# Reshaping an Antibody Fv against a Bacterial YcfA Family Protein

The target is a YcfA family protein from bacteria.

Target sequence: MPNRHPLTLKDFIKKLKKFGVVSMARSRGKGSEIILLKPDSEGSTKGAQYPIKNHGKKTTIHVPVIKAALRRFDINEDEFWN

The binder is an antibody Fv, with each chain numbered sequentially from its first residue.

Starting heavy and light chains: VH: QVQLVQSGSELKKPGASVKVSCKASEYNKTSISINWVKQAPGQGFEWMGWIDIGNGEPTYAQGFTGRFVFSLDTSVSTAYLQISSLKAEDTATYYCANRTVTDVYYWGQGTTVTVSS VL: DVVMTQTPPSLPVNPGEPASISCRSSQSLVFIDGETYLHWYLQKPGQSPQLLIYKVSNRLSGVPDRFSGSGSGTDFTLKISWVEAEDVGVYFCSQSTWSPMTFGGGTKLEIK

Structure prediction before any mutation:
Amino acid sequence: MPNRHPLTLKDFIKKLKKFGVVSMARSRGKGSEIILLKPDSEGSTKGAQYPIKNHGKKTTIHVPVIKAALRRFDINEDEFWN
Amino acid sequence: QVQLVQSGSELKKPGASVKVSCKASEYNKTSISINWVKQAPGQGFEWMGWIDIGNGEPTYAQGFTGRFVFSLDTSVSTAYLQISSLKAEDTATYYCANRTVTDVYYWGQGTTVTVSS
Amino acid sequence: DVVMTQTPPSLPVNPGEPASISCRSSQSLVFIDGETYLHWYLQKPGQSPQLLIYKVSNRLSGVPDRFSGSGSGTDFTLKISWVEAEDVGVYFCSQSTWSPMTFGGGTKLEIK
Repeated sequence: MPNRHPLTLKDFIKKLKKFGVVSMARSRGKGSEIILLKPDSEGSTKGAQYPIKNHGKKTTIHVPVIKAALRRFDINEDEFWN
Repeated sequence: QVQLVQSGSELKKPGASVKVSCKASEYNKTSISINWVKQAPGQGFEWMGWIDIGNGEPTYAQGFTGRFVFSLDTSVSTAYLQISSLKAEDTATYYCANRTVTDVYYWGQGTTVTVSS
Repeated sequence: DVVMTQTPPSLPVNPGEPASISCRSSQSLVFIDGETYLHWYLQKPGQSPQLLIYKVSNRLSGVPDRFSGSGSGTDFTLKISWVEAEDVGVYFCSQSTWSPMTFGGGTKLEIK
């Protein structure tokens, strides 16, 4: 099984893309909120959402938050970490 | 593709107000926000800010935090730009632009506001 | 604010010749999601801007394949592999990675 560990926000978003999760932001400045969205249908703004603060390129997403987001999106943990 | 139709051009005197409308054929599932952009005669583009289609919350660029008000009427898929206390420097063409989830912006045809005495 | 520097400001070309327009940003346009929100527009005389290319290289549906975009980070190029009369107008790059959204100064494409 892959080692489960904290991810940078960049790497977390990249991995989530493979599961149909996109990012939305009202603005893209440092300190703004990014909304992770699993759309109900392709291109939709509707669907499960998980807010994440963007503290810059050093933003770290810890394993408990990763697990919570995966649960929100109904993503299998083993598939995510493979 | 989202189609945006703006209200007609306006001639106004200094001190008056104007309300520009921006009607979408429909705010579809991909639409995030309506952005407003100013183009003064013979000039480039200046982003004024945006209004969130989902919650109606406006955000204004610096320089547009006073006399400018964005609003939204989702029942008729229409966004509005209101400019109060019009000044000569407000003479410009104002565009609305629909931002989508893929960050494609679809622009309206523009509304020219001329402010002269 | 992100400054977008566009060159050349004027670009006279003969019909059928290639054209190339440069756009440079004062800081990286790569967002934390790995995407680069750099776009190209054409404003034909008397018309509103029309989107040609979004996110560096993605041609909008209906835009001829003679238009292409490339680049990364801070350095971007719009190419027209052969210029046609209907291509005249002012070309603008814009960035929507960072607030506020900003635009290049424009490149006026003219037929010689």

All structures and effects here are computed, the effects from scores of the modelled interface; none is measured by experiment.

## 1. Threonine for heavy-chain Asn55, phenylalanine for light-chain Tyr37

Our first variant puts threonine in place of heavy-chain Asn55, in CDR-H2, and phenylalanine in place of light-chain Tyr37, in CDR-L1. It ranks lower than the starting design, which remains the baseline. Before the change, Asn55 only grazes the target's Arg26, while Tyr37 packs against the target's Arg28. Neither new side chain can be placed reliably in the model. Losing the tyrosine hydroxyl makes position 37 less polar, which may matter beside a charged arginine, but the pair cannot be separated.

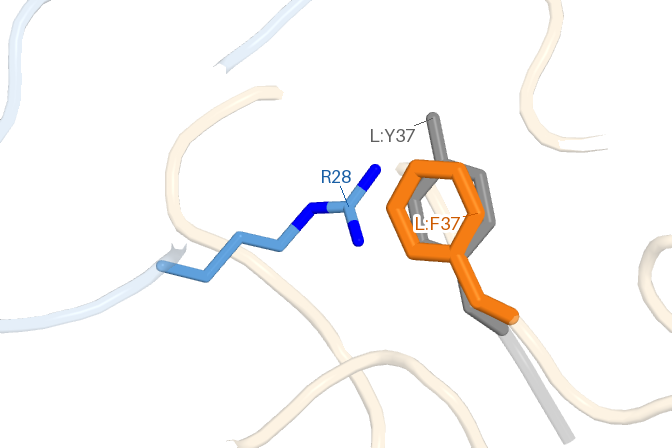
Light-chain Tyr37 (gray) and its phenylalanine replacement (orange) beside target Arg28 (blue). Throughout, dashed lines are the polar contacts of just the one model drawn; the text counts only contacts that most of the models share.

## 2. Histidine for heavy-chain Asp103, arginine for light-chain Tyr37

Now histidine goes in place of heavy-chain Asp103, in CDR-H3, and arginine in place of light-chain Tyr37. The predicted effect is strongly negative, and the baseline stands. In the baseline, Asp103 forms a salt bridge with the target's Arg28, the same residue Tyr37 packs on. Neither replacement has a dependable position. A likely reason is charge: the variant removes a negative partner of Arg28 and adds a positive side chain close by.

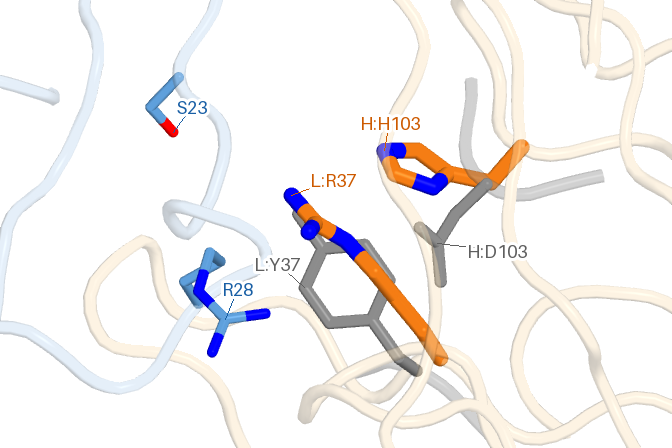
Heavy-chain Asp103 to histidine and light-chain Tyr37 to arginine, with target Ser23 and Arg28.

## 3. Isoleucine for heavy-chain Val101, threonine for light-chain Ser99

This variant carries isoleucine in place of heavy-chain Val101, in CDR-H3, and threonine in place of light-chain Ser99, in CDR-L3. It ranks higher and becomes the new baseline. Val101 packs on the target's Gly43 and Thr45; Ile101 packs on Met24 and Thr45. On the light chain, Ser99 makes only slight contact with the target's Ser27, whereas Thr99 hydrogen-bonds to Ser27 and, through its side chain, to the backbone of Arg28. Isoleucine's extra greasy bulk plausibly suits Met24, though either mutation could be responsible for the gain.

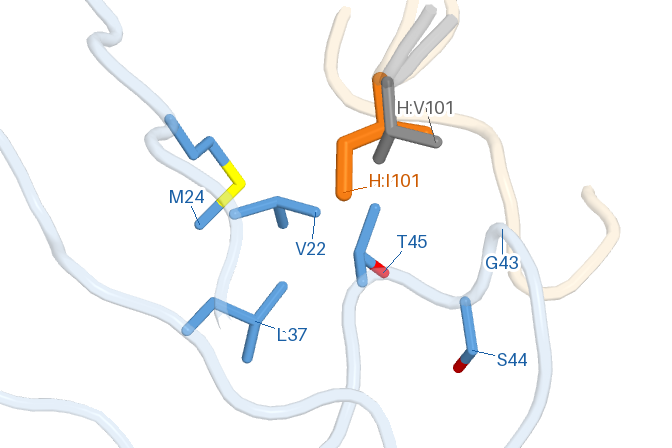
Heavy-chain Val101 to isoleucine, with target Val22, Met24, Leu37, Gly43, Ser44 and Thr45.

## 4. Leucine for heavy-chain Lys29, aspartate for heavy-chain Ile101

Both mutations here fall on the heavy chain: leucine in place of Lys29, in CDR-H1, and aspartate in place of Ile101. The variant is predicted to bind far more weakly, so it is set aside. Lys29 packs on the target's Ser44 and hydrogen-bonds to Thr45 through its own backbone. Ile101 packs on Met24 and Thr45. The model gives no trustworthy placement for either new residue. Swapping a greasy side chain for a charged one next to Met24 is a plausible cost.

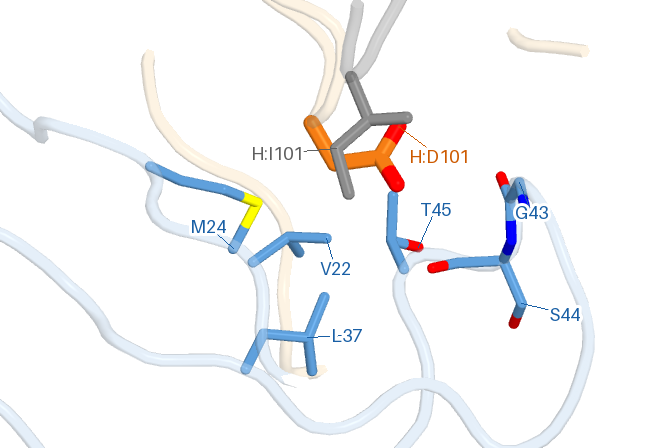
Heavy-chain Ile101 to aspartate, with target Val22, Met24, Leu37, Gly43, Ser44 and Thr45.

## 5. Phenylalanine for heavy-chain Trp50, tyrosine for light-chain Phe31

Next come phenylalanine in place of heavy-chain Trp50, in CDR-H2, and tyrosine in place of light-chain Phe31, in CDR-L1. The modelled interaction gets stronger, and this variant takes over as the baseline. Phe50 keeps the packing on the target's Arg26 but gives up Trp50's contact with Ser27. Tyr31 packs on Arg28 and Ile34, just as Phe31 does. Elsewhere, Thr99 gains packing on Ser27 while Ile101 loses its contact with Met24. These modest shifts do not explain the improvement.

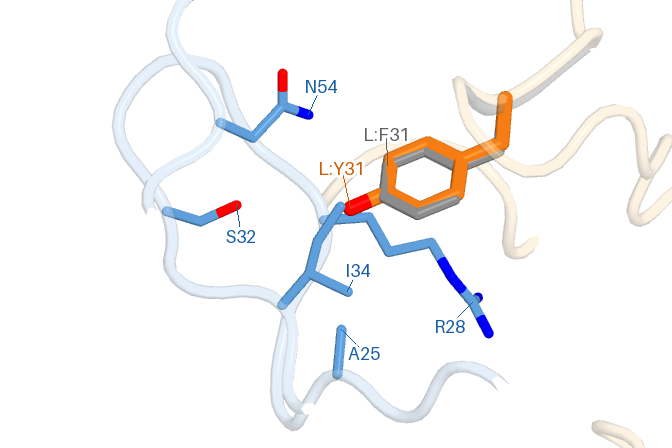
Light-chain Phe31 to tyrosine, with target Ala25, Arg28, Ser32, Ile34 and Asn54.

## 6. Glutamine for heavy-chain Phe50, aspartate for light-chain Ile32

Here glutamine stands in place of heavy-chain Phe50, and aspartate in place of light-chain Ile32, in CDR-L1. This one ranks far lower; the baseline does not move. Phe50 packs on the target's Arg26, which Gln50 scarcely meets. Ile32 packs on Leu9, Lys10 and Asn54. Asp32 instead hydrogen-bonds to Asn54 and the backbone of Lys57, but loses Leu9, and neighboring Asp33 loses its contacts with Ile13 and Lys17. The new polar bonds apparently don't repay the lost greasy packing.

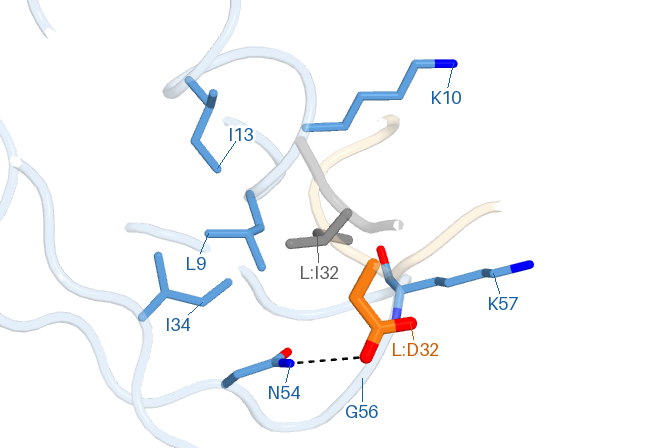
Light-chain Ile32 to aspartate, with target Leu9, Lys10, Ile13, Ile34, Asn54, Gly56 and Lys57.

## 7. Serine for light-chain Tyr31, glycine for light-chain Ser96

Two light-chain mutations follow: serine in place of Tyr31, and glycine in place of Ser96, in CDR-L3. Together they have a large negative predicted effect, leaving the baseline as it was. Tyr31 packs on the target's Arg28 and Ile34, and Ser96 hydrogen-bonds to Arg28 through its backbone. Neither replacement settles into a clear position. Serine is much smaller than tyrosine, so lost packing is a reasonable suspect, with glycine's part unresolved.

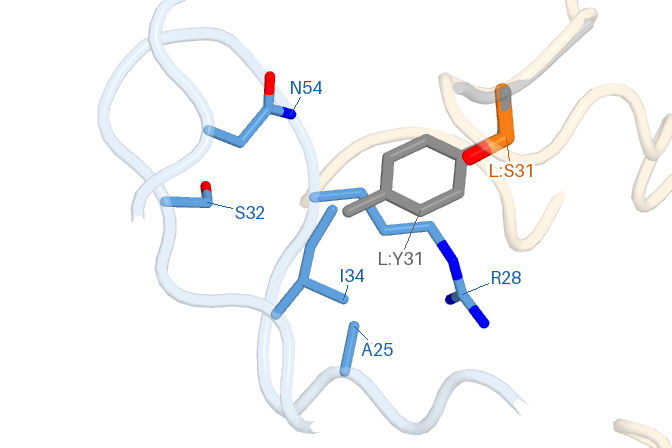
Light-chain Tyr31 to serine, with target Ala25, Arg28, Ser32, Ile34 and Asn54.

## 8. Serine for heavy-chain Asp52, phenylalanine for light-chain Tyr31

What if serine sits in place of heavy-chain Asp52, in CDR-H2, and phenylalanine returns in place of light-chain Tyr31? The variant ranks far lower, and the baseline is kept. Asp52 packs on the target's Arg26 and forms a salt bridge with it; Ser52 retains only a hydrogen bond. Phe31 still packs on Arg28 and Ile34, as Tyr31 does. The lost charge pairing at Arg26 is the clearest visible cost, though the phenylalanine may contribute too.

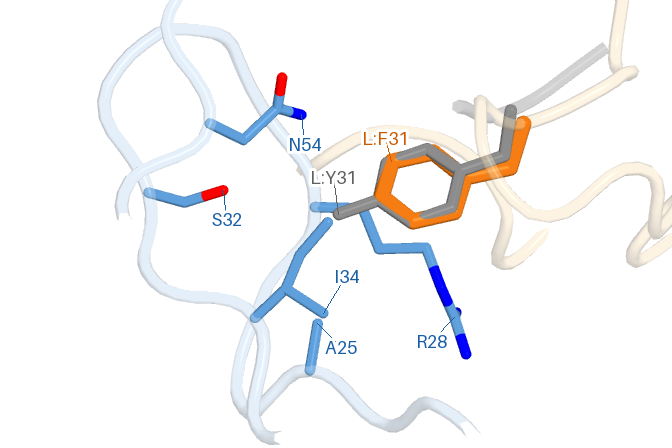
Light-chain Tyr31 to phenylalanine, with target Ala25, Arg28, Ser32, Ile34 and Asn54.

## 9. Tryptophan for heavy-chain Phe50, serine for heavy-chain Asp103

The heavy chain now takes tryptophan in place of Phe50 and serine in place of Asp103. Predicted binding weakens greatly, so the baseline holds. Trp50 packs on the target's Arg26 and also Ser27, and Ile101 picks up Val22 and Leu37. Against that, Asp103's salt bridge with Arg28 shrinks to a hydrogen bond from Ser103, Lys29 loses Ser44, and light-chain Thr99 loses Ser27. Losing a negative charge opposite Arg28 probably outweighs the added packing.

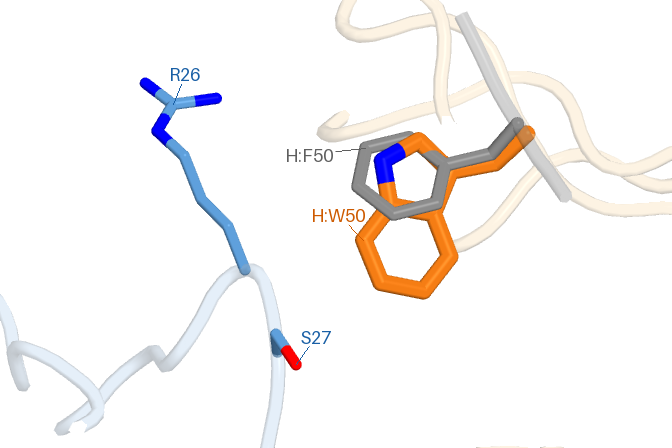
Heavy-chain Phe50 to tryptophan, with target Arg26 and Ser27.

## 10. Glutamine for light-chain Ile32, aspartate for light-chain Thr97

On the light chain, glutamine replaces Ile32 and aspartate replaces Thr97, in CDR-L3. The modelled interaction becomes much weaker, and the baseline is unchanged. Ile32 packs on the target's Leu9, Lys10 and Asn54, while Thr97 has only marginal contact with Arg28. Neither new side chain is confidently placed. Polar glutamine is a poorer match than isoleucine for greasy Leu9, which may account for part of the drop; the role of Asp97 stays open.

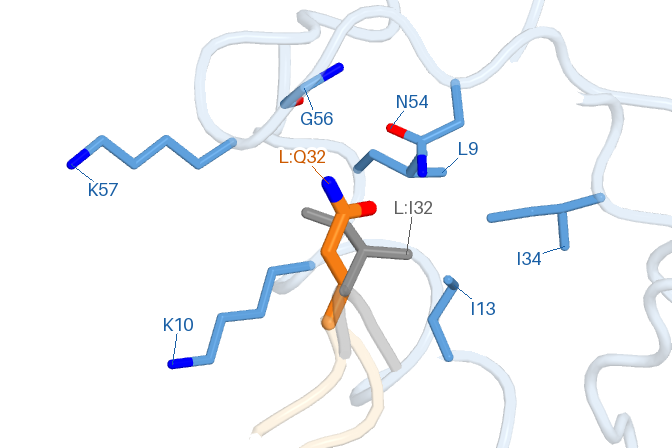
Light-chain Ile32 to glutamine, laid onto the earlier design's pose, with target Leu9, Lys10, Ile13, Ile34, Asn54, Gly56 and Lys57.

## 11. Aspartate for heavy-chain Ile32, glycine for light-chain Asp33

This variant has aspartate in place of heavy-chain Ile32, in CDR-H1, and glycine in place of light-chain Asp33, in CDR-L1. It falls far below the baseline, which continues. Heavy-chain Ile32 packs on the target's Met24. Light-chain Asp33 packs on Ile13, hydrogen-bonds to Ser23, and reaches Lys17 through its backbone. The replacements have no well-defined positions. Glycine has no side chain to replace aspartate's contacts, and a charge beside Met24 may hurt as well.

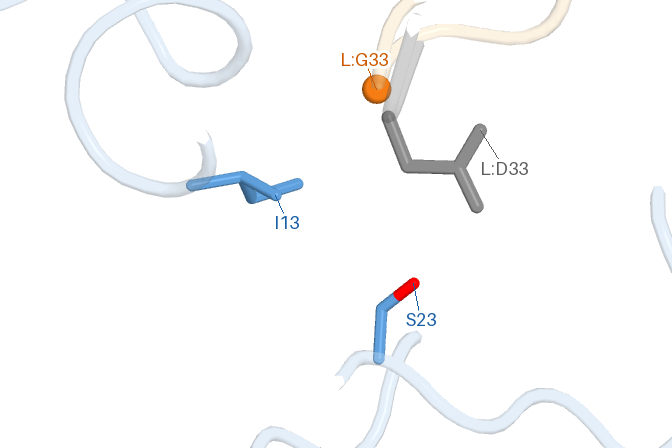
Light-chain Asp33 to glycine, laid onto the earlier design's pose, with target Ile13 and Ser23.

## 12. Leucine for light-chain Glu35, tyrosine for light-chain Thr99

Leucine now takes the place of light-chain Glu35, in CDR-L1, with tyrosine in place of light-chain Thr99. The variant is predicted to bind much more weakly, and we return to the baseline. Glu35 forms a salt bridge with the target's Lys17. Thr99 packs on Ser27 and hydrogen-bonds to the backbone of Arg28 through both its backbone and its side chain. The model is unsure where either new residue goes. Leucine cannot pair with a lysine's charge, a likely part of the loss.

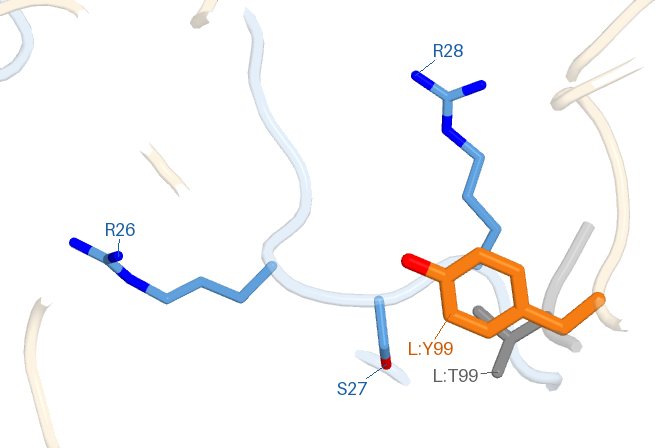
Light-chain Thr99 to tyrosine, with target Arg26, Ser27 and Arg28.

## 13. Glutamate for light-chain Thr97 and Thr99

Glutamate replaces both threonines, Thr97 and Thr99, in CDR-L3 of the light chain. The result ranks far lower, so the baseline carries on. Thr97 lies at the fringe of the contact with the target's Arg28, whereas Thr99 is well engaged with Ser27 and Arg28. Neither glutamate finds a firm position. One might expect negative charge to please Arg28, yet the prediction says otherwise, and the contacts do not show why.

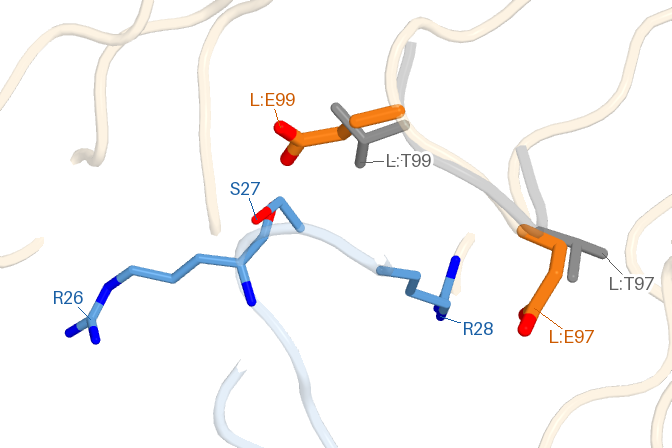
Light-chain Thr97 and Thr99 to glutamate, laid onto the earlier design's pose, with target Arg26, Ser27 and Arg28.

## 14. Serine for heavy-chain Arg99, methionine for light-chain Tyr31

Serine goes in place of heavy-chain Arg99, in CDR-H3, and methionine in place of light-chain Tyr31. Again the predicted effect is heavily negative, and the baseline persists. Arg99's side chain hydrogen-bonds to the backbone of the target's Ala25 and Arg26, despite sitting near the like-charged Arg28. Tyr31 packs on Arg28 and Ile34. Both replacements are poorly resolved. Serine is far shorter than arginine, so those backbone bonds are probably out of its reach.

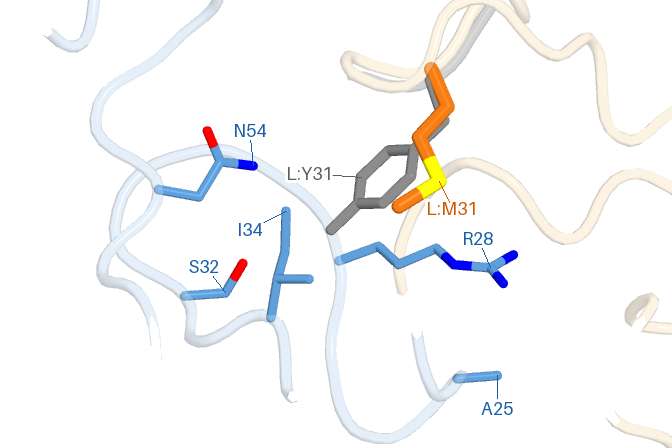
Light-chain Tyr31 to methionine, with target Ala25, Arg28, Ser32, Ile34 and Asn54.

## 15. Asparagine for light-chain Ser96, aspartate for light-chain Trp98

In CDR-L3 of the light chain, asparagine comes in place of Ser96 and aspartate in place of Trp98. This variant ranks higher and becomes the baseline. Asn96 preserves the backbone hydrogen bond to the target's Arg28. Trp98 packs on Arg28, while Asp98 lightly touches Arg28, Gly29 and Lys30. Nearby, light-chain Ile32 gains packing on Ile34. A negative charge near Arg28 and Lys30 may be welcome, although the two mutations are not tested apart.

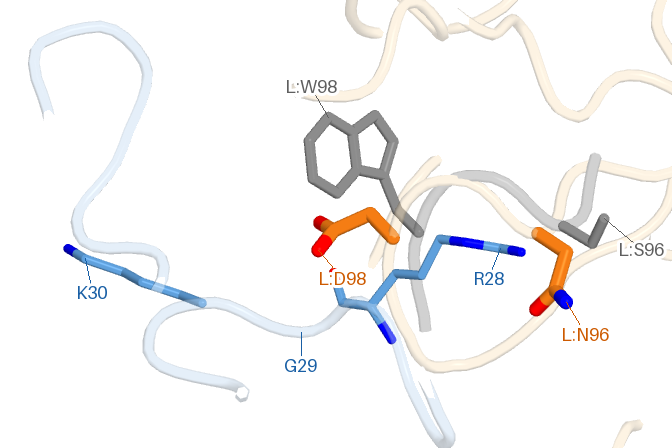
Light-chain Ser96 to asparagine and Trp98 to aspartate, with target Arg28, Gly29 and Lys30.

## 16. Valine for light-chain Ile32, tryptophan for light-chain Tyr37

Valine stands in place of light-chain Ile32, and tryptophan in place of light-chain Tyr37. The variant ranks lower, and the baseline is retained. Val32 still packs on the target's Leu9, Asn54 and Lys57 and adds Gly56, but drops Ile34. Trp37 packs on Arg28, as Tyr37 does. Light-chain Asp33 loses Ile13 and Ser23, and heavy-chain Asp52 loses its packing on Arg26. Valine's smaller greasy surface may be part of the cost.

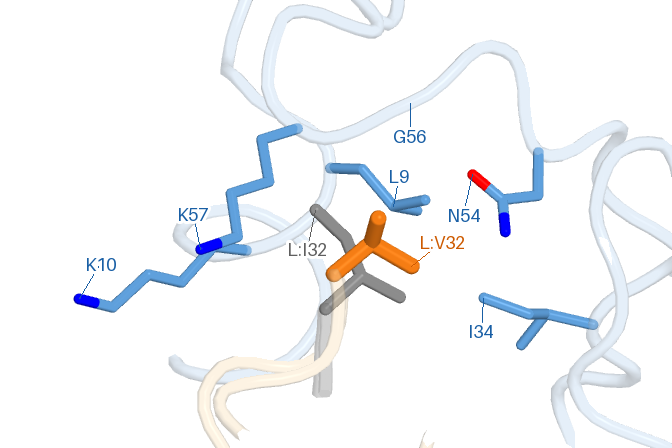
Light-chain Ile32 to valine, with target Leu9, Lys10, Ile34, Asn54, Gly56 and Lys57.

## The overall best design

The best design is the variant with Asn96 and Asp98 on the light chain. It also carries heavy-chain Phe50 and Ile101 and light-chain Tyr31 and Thr99. It ranks far higher than the starting design, with moderate confidence in its modelled interface.

Final heavy and light chains: VH: QVQLVQSGSELKKPGASVKVSCKASEYNKTSISINWVKQAPGQGFEWMGFIDIGNGEPTYAQGFTGRFVFSLDTSVSTAYLQISSLKAEDTATYYCANRTITDVYYWGQGTTVTVSS VL: DVVMTQTPPSLPVNPGEPASISCRSSQSLVYIDGETYLHWYLQKPGQSPQLLIYKVSNRLSGVPDRFSGSGSGTDFTLKISWVEAEDVGVYFCSQNTDTPMTFGGGTKLEIK

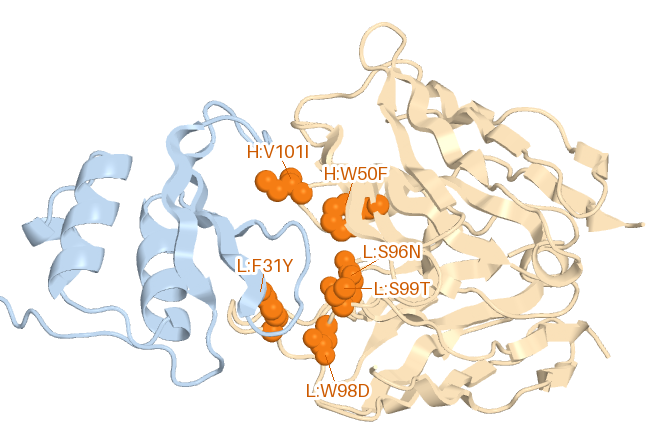
The whole final complex, with the target pale blue, the binder pale orange, and the side chains that differ from the start shown as orange spheres.

## What this target wants from a binder

Every variant changes two residues at once, so these lessons are what the predictions favor, not isolated effects.

The target's positive charges call for negative partners. The predictions favor keeping heavy-chain Asp52 opposite Arg26, heavy-chain Asp103 opposite Arg28, and light-chain Glu35 opposite Lys17. Each variant that removes one ranks far lower. Negative charge is no universal remedy, though: it accompanies a gain at light-chain 98 but large losses at 97 and 99.

Greasy side chains suit heavy-chain 32 and 101, near Met24, and light-chain 32, near Leu9 and Ile34. Isoleucine is the favored choice at all three. Aspartate is best avoided there, as is glutamine at light-chain 32; even valine there comes with a lower rank.

Around Arg26 and Arg28, aromatic residues serve well: phenylalanine at heavy-chain 50, and tyrosine at light-chain 31 and 37. Other aromatics at these positions sometimes keep the packing yet still appear in lower-ranked variants, so contact alone does not settle the choice.

Finally, some positions depend on hydrogen bonds. Heavy-chain Arg99 reaches the target's backbone, light-chain Asp33 reaches Ser23, and light-chain Thr99 reaches the backbone of Arg28. The predictions favor a compact threonine at 99 over tyrosine or glutamate. At light-chain 96, asparagine keeps the backbone bond to Arg28 and looks safer than glycine.